The target is DNA polymerase subunit beta from Actinomycetes, possibly a single domain of it.

Target sequence (residues written without a prefix): MTLDDVRLHREEIIALGHRFGVRNVRVFGSVARREATASSDLDLLIDVEPGHGYFDMAAFALAVEDLLGVFTQVATEGGLKLRIRDRVLTEAVPV

Starting antibody Fv (H: marks heavy-chain and L: light-chain residues, each numbered sequentially): VH: QVQLTESGPGLVAPSQSLSITCTVSGFSISKYMVHWVRQPPGKGLEWLVVIAYEGITFYNSALKSRLSISKDNSKSQVFLKMNSLQTDDTAMYYCARMMYKGYWGQGTTLTVSS VL: DIELTQSPATLSVTPGDSVSLSCRASQSVGEYLHWYQQKSHESPRLLIKYASELDSGIPSRFSGSGSGTDFTLSINSVETEDFGMYFCQQTYLDLITFGGGTKLEIK

Folding the sequences together gives this model.
């Protein structure tokens, strides 16, 4: 899965975000760096709206996985380990 | 193919502890959440607990004091422990993946009887 | 905790009938309401997710509607394989509860 392939589904991904109280969907990791292989995960950095929790994040990740056919992980800025936070925020690009 | 299989002791005396194992294949528990749900004979479903891939847990508040959950990523196994068993803990125990998909094990029966 | 009340407890029908099963939540769950089928001696099977979306492979005679506190599962023209238990489930705010179930049985 390339960044361009993910972006072909931009509107669908954003619509799934609205369904689960997820906004500001960004790509990070190997897909964002254009280094992804066939076995690479999709890593998404997201914001979660008030009134939504961990199960919303999990459902969003699973729905994107179902849409794209690639294992999808999601993180919030506060959920990133401090050691990697600056790198992830620097490389993250809008879907 | 996603598969979950429960195994447990079958019969346990009151006041003892339950330990049941969910063994999975077709996915990594380092990447997906696993839930436990039970069903007393002839009754409805009761959610117990979930362990997320990074180790975060959420418990049924009514049972939290008696439950613990853990996993071994290398063995593809999730472990449920319940303390202080009583006869009303008799049920079918399922492990499952949820939240947009519904993958359930076959269940394992626990009978709590003296 | 959010309680889910299902009604009726038992619904007796003839194959070919159309039926509706009710699930009422004690407080709003938005659209985070799901429906499961469970046949005798089987594990639960997801039918409807997020109030109205059919899960993959579920026949179109099943449909779901509602939001907030009142939800309905409808089966248009019941088939013999549809008899069994039906449970609603809510997943709002990181907790899960199930309804007590409705038994759909042959008249």
């Amino acid at each position: 899965m390339t960044l361009d392939d993910v972006r072909l589904h931009r509107e669908e991904i954003i619509a799934l975000g609205h369904r689960f109280g997820v906004r500001n969907v960004r790509v990070f990791g190997s897909v964002a760096r254009r280094e992804a292989t066939a076995s690479s995960d999709l890593d998404l950095l997201i914001d979660v709206e008030p009134g939504h929790g961990y199960f919303d994040m999990a459902a969003f990740a699973l729905a994107v996985e179902d849409l794209l056919g690639v294992f999808t992980q999601v993180a919030t800025e506060g959920g990133l380990k401090l050691r990697i936070r600056d790198r992830v925020l620097t490389e993250a690009v809008p879907v | 193919q996603v598969q979950l299989t429960e195994s447990g002791p079958g019969l346990v005396a009151p006041s003892q502890s339950l330990s049941i194992t969910c063994t999975v294949s077709g996915f990594s528990i380092s990447k997906y959440m696993v839930h436990w749900v039970r069903q007393p004979p002839g009754k409805g479903l009761e959610w117990l607990v979930v362990i997320a891939y990074e180790g975060i847990t959420f418990y049924n508040s009514a049972l939290k004091s008696r439950l613990s959950i853990s996993k071994d990523n290398s063995k593809s196994q999730v472990f449920l422990k319940m303390n202080s068993l009583q006869t009303d803990d008799t049920a079918m125990y399922y492990c499952a993946r949820m939240m947009y998909k519904g993958y359930w094990g076959q269940g394992t029966t626990l009978t709590v009887s003296s | 905790d959010i309680e889910l009340t299902q009604s009726p407890a038992t619904l007796s029908v003839t194959p070919g009938d159309s039926v509706s099963l009710s699930c009422r939540a004690s407080q709003s769950v938005g659209e985070y309401l799901h429906w499961y089928q469970q046949k005798s001696h089987e594990s639960p099977r997801l039918l409807i997710k997020y109030a109205s979306e059919l899960d993959s492979g579920i026949p179109s005679r099943f449909s779901g509607s509602g939001s907030g506190t009142d939800f309905t599962l409808s089966i248009n023209s019941v088939e013999t394989e549809d008899f069994g238990m039906y449970f609603c489930q809510q997943t709002y705010l990181d907790l899960i509860t199930f309804g007590g179930g409705t038994k759909l049985e042959i008249k």

All structures and binding effects here are model predictions, and experiments might show otherwise.

Problem 1. H:Met33 packs on target Tyr54, Phe55 and Ala58, H:Glu54 hydrogen-bonds to Tyr54, and L:Tyr32 to His52 and Asp56. Do H:Met33Tyr, H:Glu54Met and L:Tyr32Trp together improve affinity?

Solution. No, predicted affinity is steady, so the starting sequence remains the working design. H:Tyr33 and H:Met54 lose touch with Tyr54, while L:Trp32 still bonds to Asp56. The H:Glu54 hydrogen bond seems dispensable in this combination.

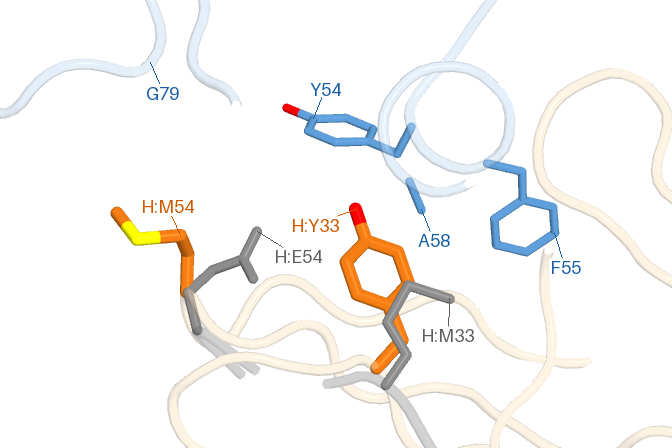
H:Met33Tyr and H:Glu54Met near Tyr54, Phe55 and Ala58, with old side chains gray, new ones orange and target residues blue. In every panel, a dashed line is a polar contact in that particular model; the discussion ignores those that don't recur across predictions.

Problem 2. H:Met33, in CDR-H1, lies against Tyr54, Phe55 and Ala58. Does H:Met33Phe alone weaken or strengthen binding?

Solution. Neither, in the prediction, and it is not kept. The ring covers the same residues, suggesting that one sizeable hydrophobe can replace another here.

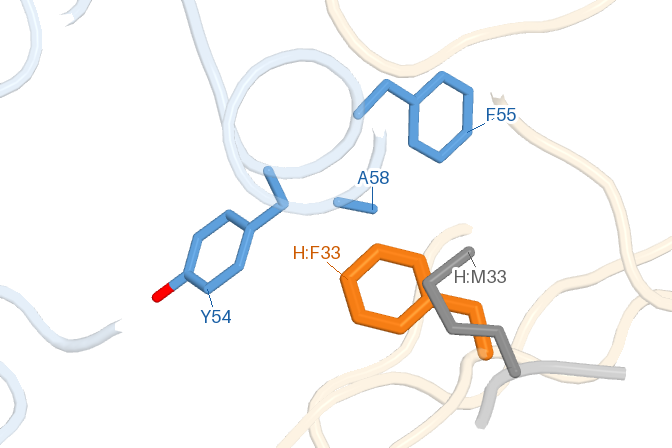
H:Met33Phe with Tyr54, Phe55 and Ala58.

Problem 3. H:Phe58 packs on Tyr54 and Phe55, L:Tyr50 on Arg19 and Phe20, and L:Tyr92 grazes Gly51. Does a variant with H:Phe58Met, L:Tyr50Val and L:Tyr92Asp bind less well than the working design?

Solution. Yes, it is predicted to bind less well and is dropped. The methionine and valine retain their partners, but L:Asp92 lies near Asp56. Charge repulsion may contribute, though no mutation is isolated.

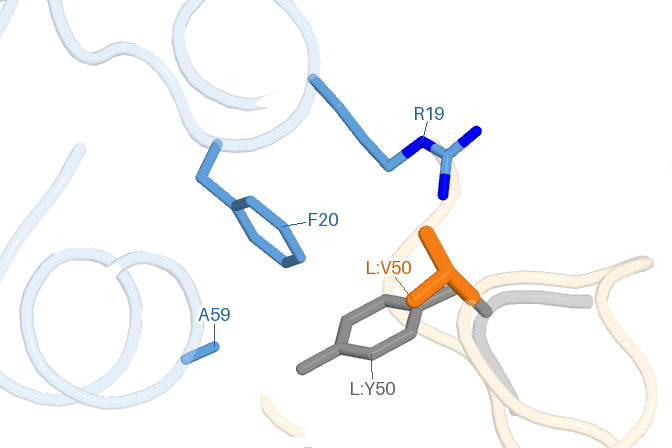
L:Tyr50Val with Arg19, Phe20 and Ala59.

Problem 4. H:Phe58, in CDR-H2, meets both Tyr54 and Phe55. Report the expected outcome of H:Phe58Trp.

Solution. Binding is likely impaired, so phenylalanine stays. Tryptophan touches only Tyr54, and H:Met33 loses Ala58. The larger ring may fit poorly against this aromatic pair.

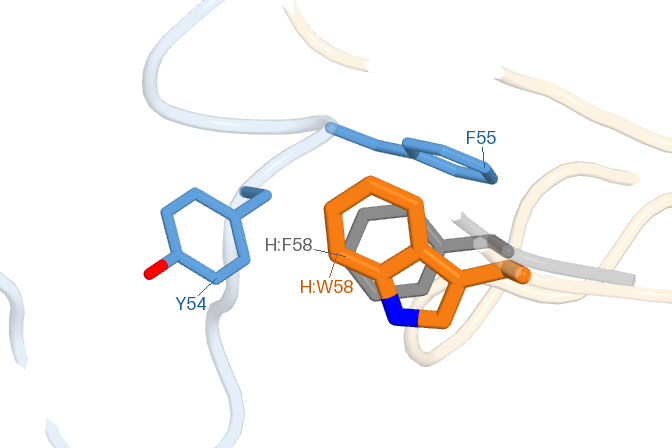
H:Phe58Trp with Tyr54 and Phe55.

Problem 5. H:Glu54, in CDR-H2, packs on Tyr54 and hydrogen-bonds to it. Is H:Glu54Lys worth making?

Solution. Probably not; predicted binding falls sharply, and no reliable bound arrangement emerges. Since uncharged methionine was tolerated in step 1, the positive charge is a likelier cause than the lost bond.

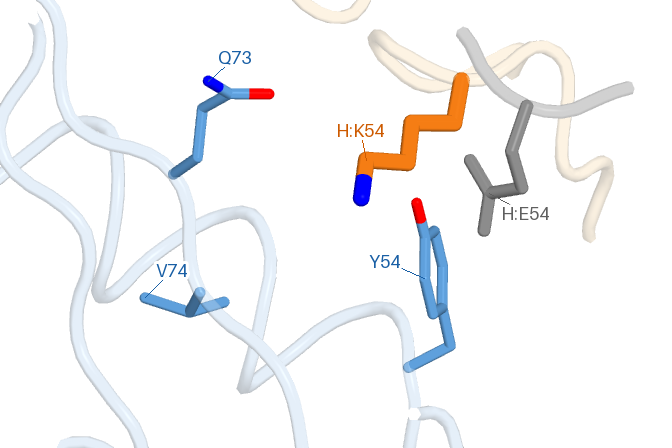
H:Glu54Lys with Tyr54, Gln73 and Val74.

Problem 6. H:Ala52 and H:Glu54 both contact Tyr54, while L:Leu95 brushes Phe55. Do H:Ala52Gly, H:Glu54Ile and L:Leu95Ile improve affinity?

Solution. No, predicted affinity drops, and the set is discarded. Neither new heavy-chain residue holds a target contact, and L:Ile95 remains marginal. Step 1 lost similar contacts harmlessly, so these losses do not fully explain the decline.

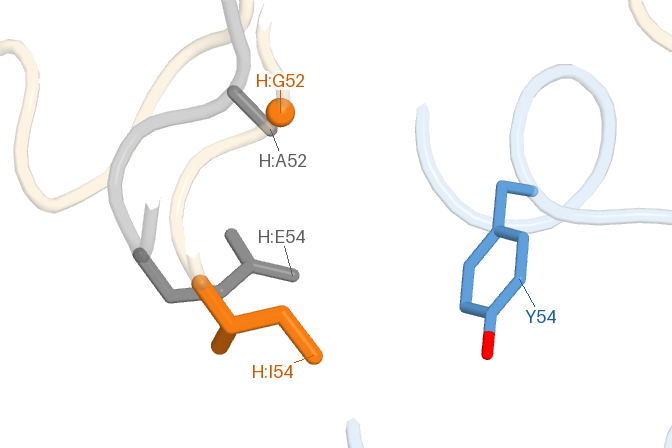
H:Glu54Ile and H:Ala52Gly beside Tyr54.

Problem 7. H:Tyr53, in CDR-H2, only skims Tyr54, Gln73 and Val74. Does H:Tyr53Trp weaken or strengthen binding?

Solution. It strengthens predicted binding, and this variant becomes the working design. Tryptophan packs on Tyr54, Met57 and Ala58. Its broader ring probably buries a hydrophobic stretch of helix that tyrosine left poorly covered.

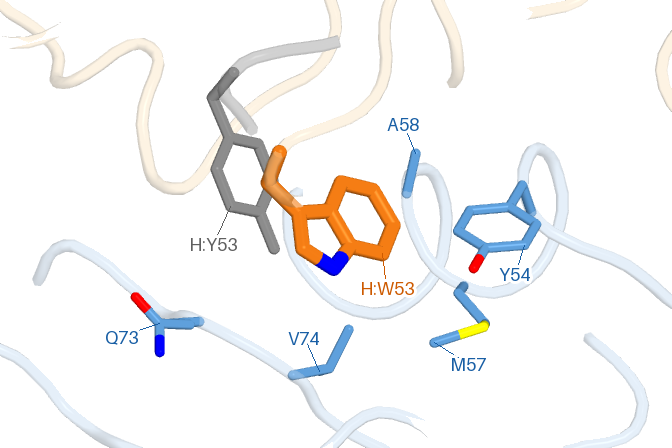
H:Tyr53Trp with Tyr54, Met57, Ala58, Gln73 and Val74.

Problem 8. H:Tyr32 packs on Leu62, Glu65 and Phe71 and hydrogen-bonds to Glu65 and the Thr72 backbone. L:Tyr32 bonds to His52 and Asp56, and L:Leu95 brushes Phe55. Do H:Tyr32Arg, L:Tyr32Arg and L:Leu95Gln make the antibody bind less well?

Solution. No, it is predicted to bind better, and all three join the working design. H:Arg32 forms a salt bridge with Glu65 while keeping Leu62, Phe71 and Thr72. L:Arg32 pairs with Asp56 and bonds to the Gly51 backbone, and L:Gln95 remains peripheral. Matching the target's acids with positive charges plausibly helps, but the credit belongs to the set.

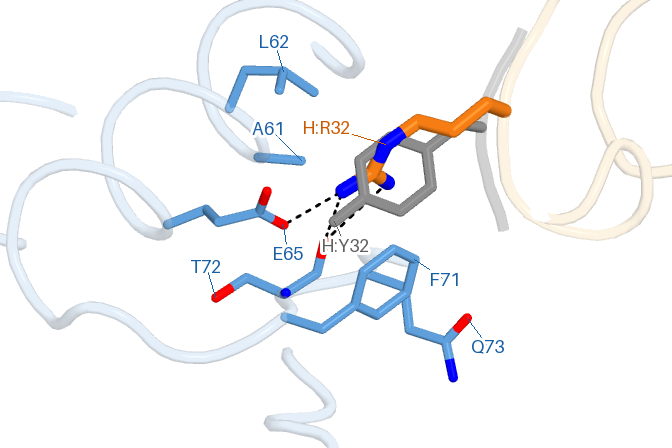
H:Tyr32Arg with Leu62, Glu65, Phe71 and Thr72.

Problem 9. H:Tyr100, in CDR-H3, packs on Phe20, Ala59, Leu62 and Ala63. What outcome is expected from H:Tyr100Trp?

Solution. Binding is likely comparable, and tyrosine stays. Tryptophan adds contact with Arg19 and a hydrogen bond to Asp66, while H:Met33 loses Tyr54. Either ring appears to cover this patch adequately.

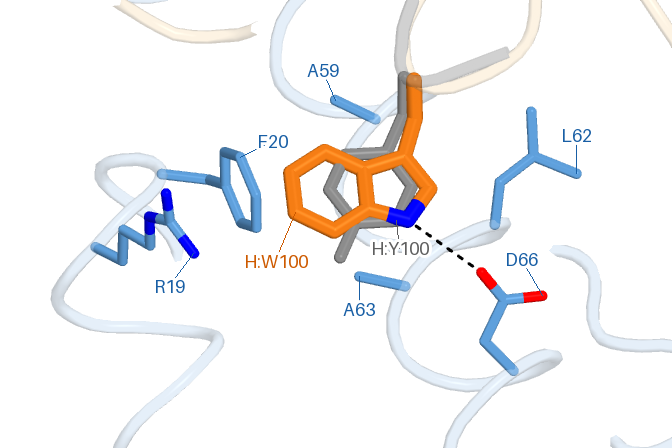
H:Tyr100Trp with Arg19, Phe20, Ala59, Leu62, Ala63 and Asp66.

Problem 10. H:Arg32, in CDR-H1, pairs with Glu65, bonds to the Thr72 backbone and packs on Leu62 and Phe71. Is H:Arg32Phe worth making?

Solution. Probably not; binding is predicted to fall, so arginine stays. Phenylalanine preserves the packing but loses both polar links. Tyrosine also bonded to Glu65 and Thr72, which suggests that this site needs a hydrogen-bond donor as well as bulk.

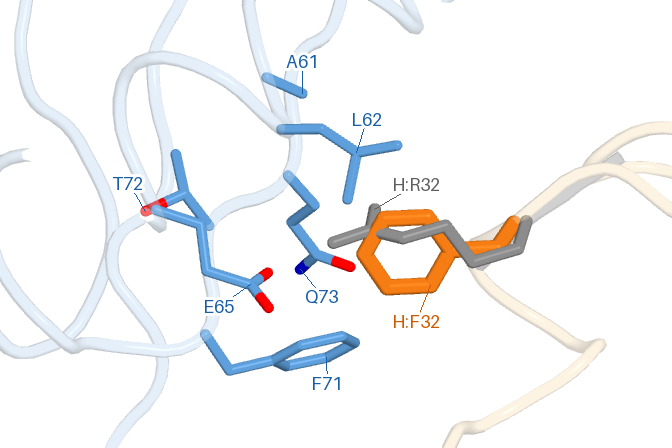
H:Arg32Phe with Leu62, Glu65, Phe71 and Thr72.

Problem 11. L:Leu93, in CDR-L3, rests on Gly51 and His52. Does L:Leu93Val improve affinity?

Solution. No, computed affinity holds steady, and leucine is retained. The shorter valine only grazes Gly51 and Phe55, so packing on this target loop probably contributes little.

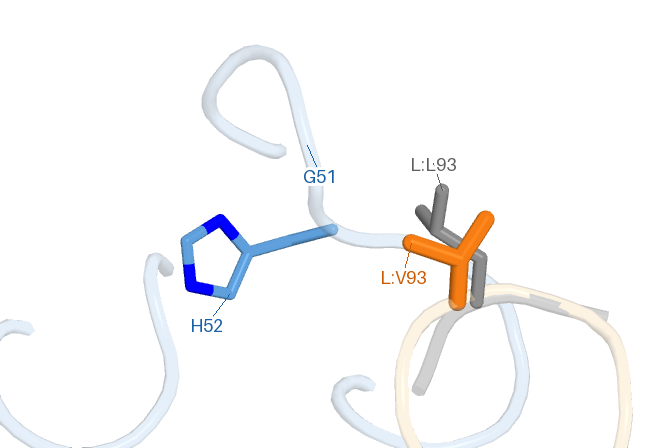
L:Leu93Val with Gly51 and His52.

Problem 12. The framework residue L:Lys49 lies just within reach of Arg19. Does L:Lys49Thr weaken or strengthen binding?

Solution. It weakens predicted binding and is set aside. Threonine hydrogen-bonds to Arg19, but H:Trp53 loses Met57, H:Met99 loses Ala58 and H:Lys101 loses Leu62. A bond at the rim may come at the expense of central packing.

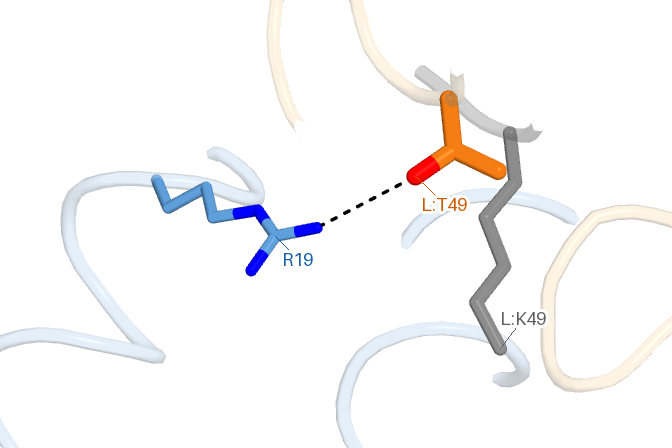
L:Lys49Thr beside Arg19.

Problem 13. H:Met33 now packs on Tyr54 and Phe55. Does the H:Met33Leu variant bind less well than the working design?

Solution. No, it is predicted to bind just as well, and methionine stays. Leucine keeps both contacts and adds Ala58, again suggesting that several hydrophobic shapes serve here.

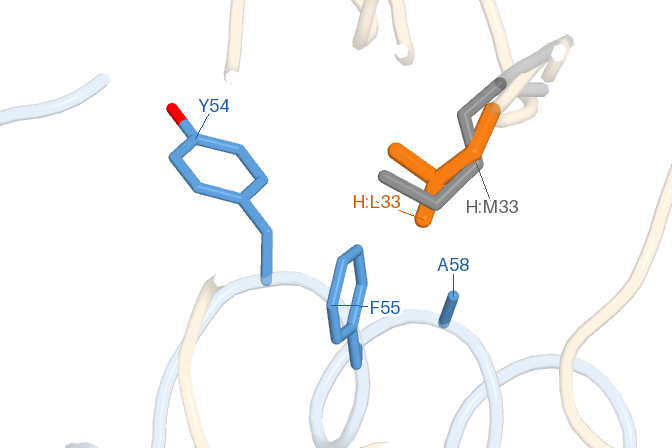
H:Met33Leu with Tyr54, Phe55 and Ala58.

Problem 14. L:Ile96, in CDR-L3, packs on Phe55. Report the expected outcome of L:Ile96Phe.

Solution. Binding is likely impaired, and isoleucine stays. The new ring touches Phe55, as H:Phe58 now does, but H:His35 loses that contact. Extra bulk may distort the pocket that the two chains form around Phe55.

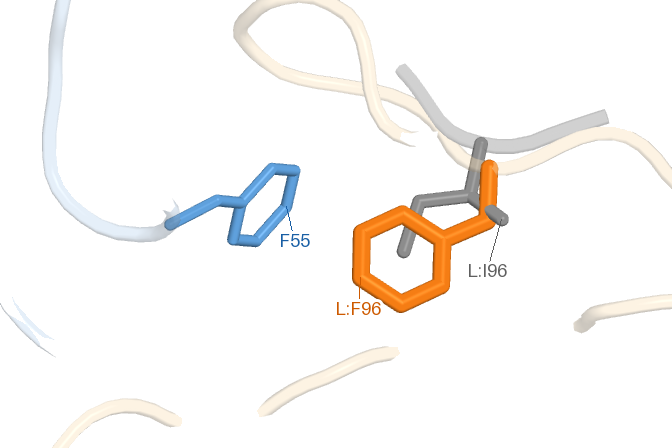
L:Ile96Phe beside Phe55.

Problem 15. H:Arg32 pairs with Glu65, H:Met33 covers Tyr54 and Phe55, and L:Ile96 meets Phe55. Is combining H:Arg32Phe, H:Met33Ser and L:Ile96Phe worthwhile?

Solution. Probably not; predicted binding drops steeply, with no dependable placement on the target, and the set is rejected. Each phenylalanine was unfavorable alone. Small, polar serine may also remove hydrophobic cover, but its share is unknown.

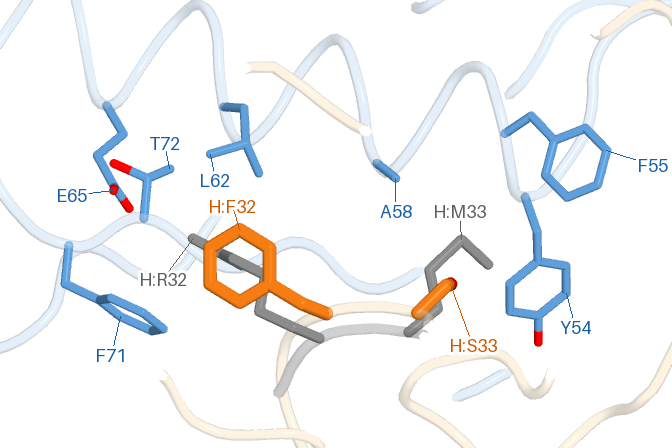
H:Arg32Phe and H:Met33Ser laid onto the working design's pose, near Tyr54, Phe55, Leu62 and Glu65.

Problem 16. H:Tyr100 spans Phe20, Ala59, Leu62 and Ala63, H:Lys101 pairs with Asp66, and L:Thr91 skims Phe55. Do H:Tyr100Val, H:Lys101Arg and L:Thr91Ala improve affinity?

Solution. No, predicted affinity falls a long way, and none is kept. H:Arg101 preserves the salt bridge and L:Ala91 packs on Phe55, but H:Val100 no longer reaches Phe20 or Ala63. Losing the large ring is a plausible cause, though it was not tested alone.

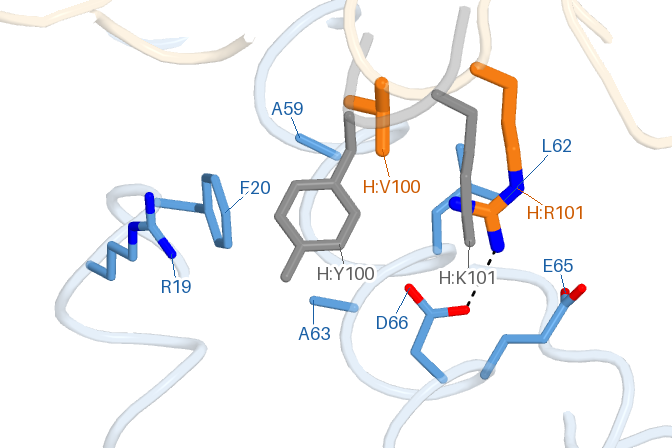
H:Tyr100Val and H:Lys101Arg with Phe20, Ala59, Leu62, Ala63 and Asp66.

Problem 17. L:Lys49 makes only glancing contact with Arg19. Does L:Lys49Asp weaken or strengthen binding?

Solution. It weakens computed binding, so lysine stays. Aspartate forms a salt bridge with Arg19, but H:Trp53 again loses Met57, and H:Ala52 and H:Glu54 lose links to Tyr54. As with threonine, engaging Arg19 from here may shift the antibody unfavorably.

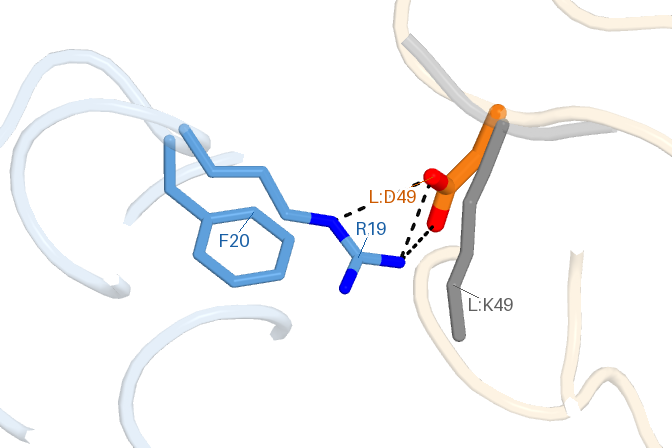
L:Lys49Asp near Arg19 and Phe20, with the old binder laid onto the new pose.

Problem 18. L:Arg32 bonds to Gly51 and Asp56, L:Leu93 rests on Gly51 and His52, and L:Ile96 packs on Phe55. Does a variant with L:Arg32Val, L:Leu93Arg and L:Ile96Pro bind less well?

Solution. Yes, it is predicted to bind less well and is dropped. L:Pro96 still meets Phe55, but L:Val32 and L:Arg93 make no lasting target contact. Losing the Asp56 salt bridge may matter, although the three effects cannot be separated.

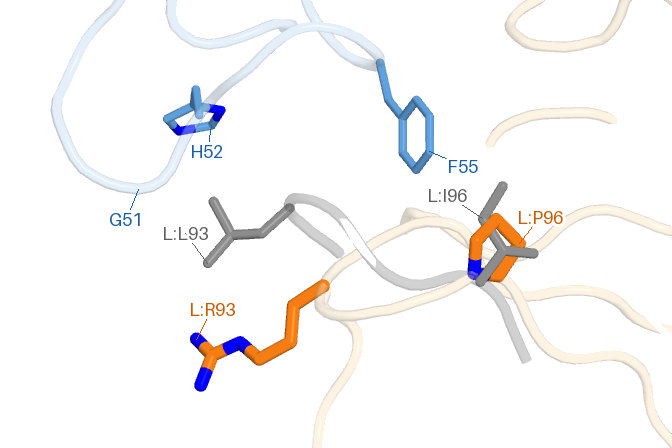
L:Leu93Arg and L:Ile96Pro with Gly51, His52 and Phe55.

The best design overall is that of step 8, carrying H:Tyr32Arg, H:Tyr53Trp, L:Tyr32Arg and L:Leu95Gln. It is predicted to bind far better than the start, with a confidently modelled interface.

Final sequence: VH: QVQLTESGPGLVAPSQSLSITCTVSGFSISKRMVHWVRQPPGKGLEWLVVIAWEGITFYNSALKSRLSISKDNSKSQVFLKMNSLQTDDTAMYYCARMMYKGYWGQGTTLTVSS VL: DIELTQSPATLSVTPGDSVSLSCRASQSVGERLHWYQQKSHESPRLLIKYASELDSGIPSRFSGSGSGTDFTLSINSVETEDFGMYFCQQTYLDQITFGGGTKLEIK

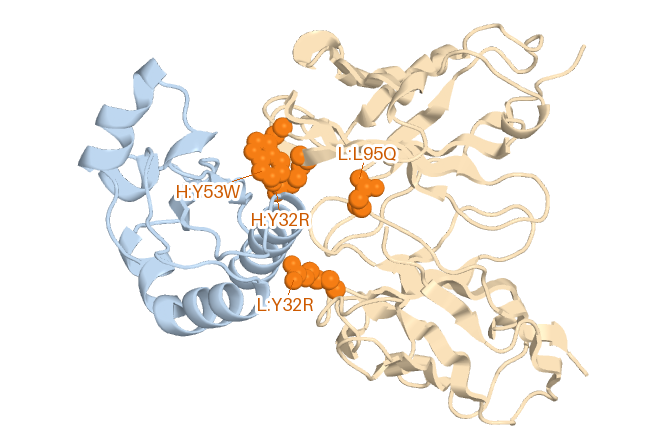
The final complex, with the target pale blue, the binder pale orange and side chains that differ from the start as orange spheres.

The predictions favor close hydrophobic cover of the target helix running from Tyr54 to Asp66. Tryptophan at H:53 suits Tyr54, Met57 and Ala58, and a large aromatic at H:100 suits Phe20, Ala59, Leu62 and Ala63. Around Tyr54 and Phe55, H:33 accepts several sizeable hydrophobes, while H:Phe58 and L:Ile96 are best left unenlarged.

They also favor positive side chains facing the target's acids: H:Arg32 at Glu65, L:Arg32 at Asp56, and the original H:Lys101 at Asp66 and H:Lys31 at Asp41. They argue against lysine at H:54, a purely nonpolar ring at H:32, trading L:Lys49 for a bond to Arg19 and, less certainly, a small residue at H:100 or an acid beside Asp56.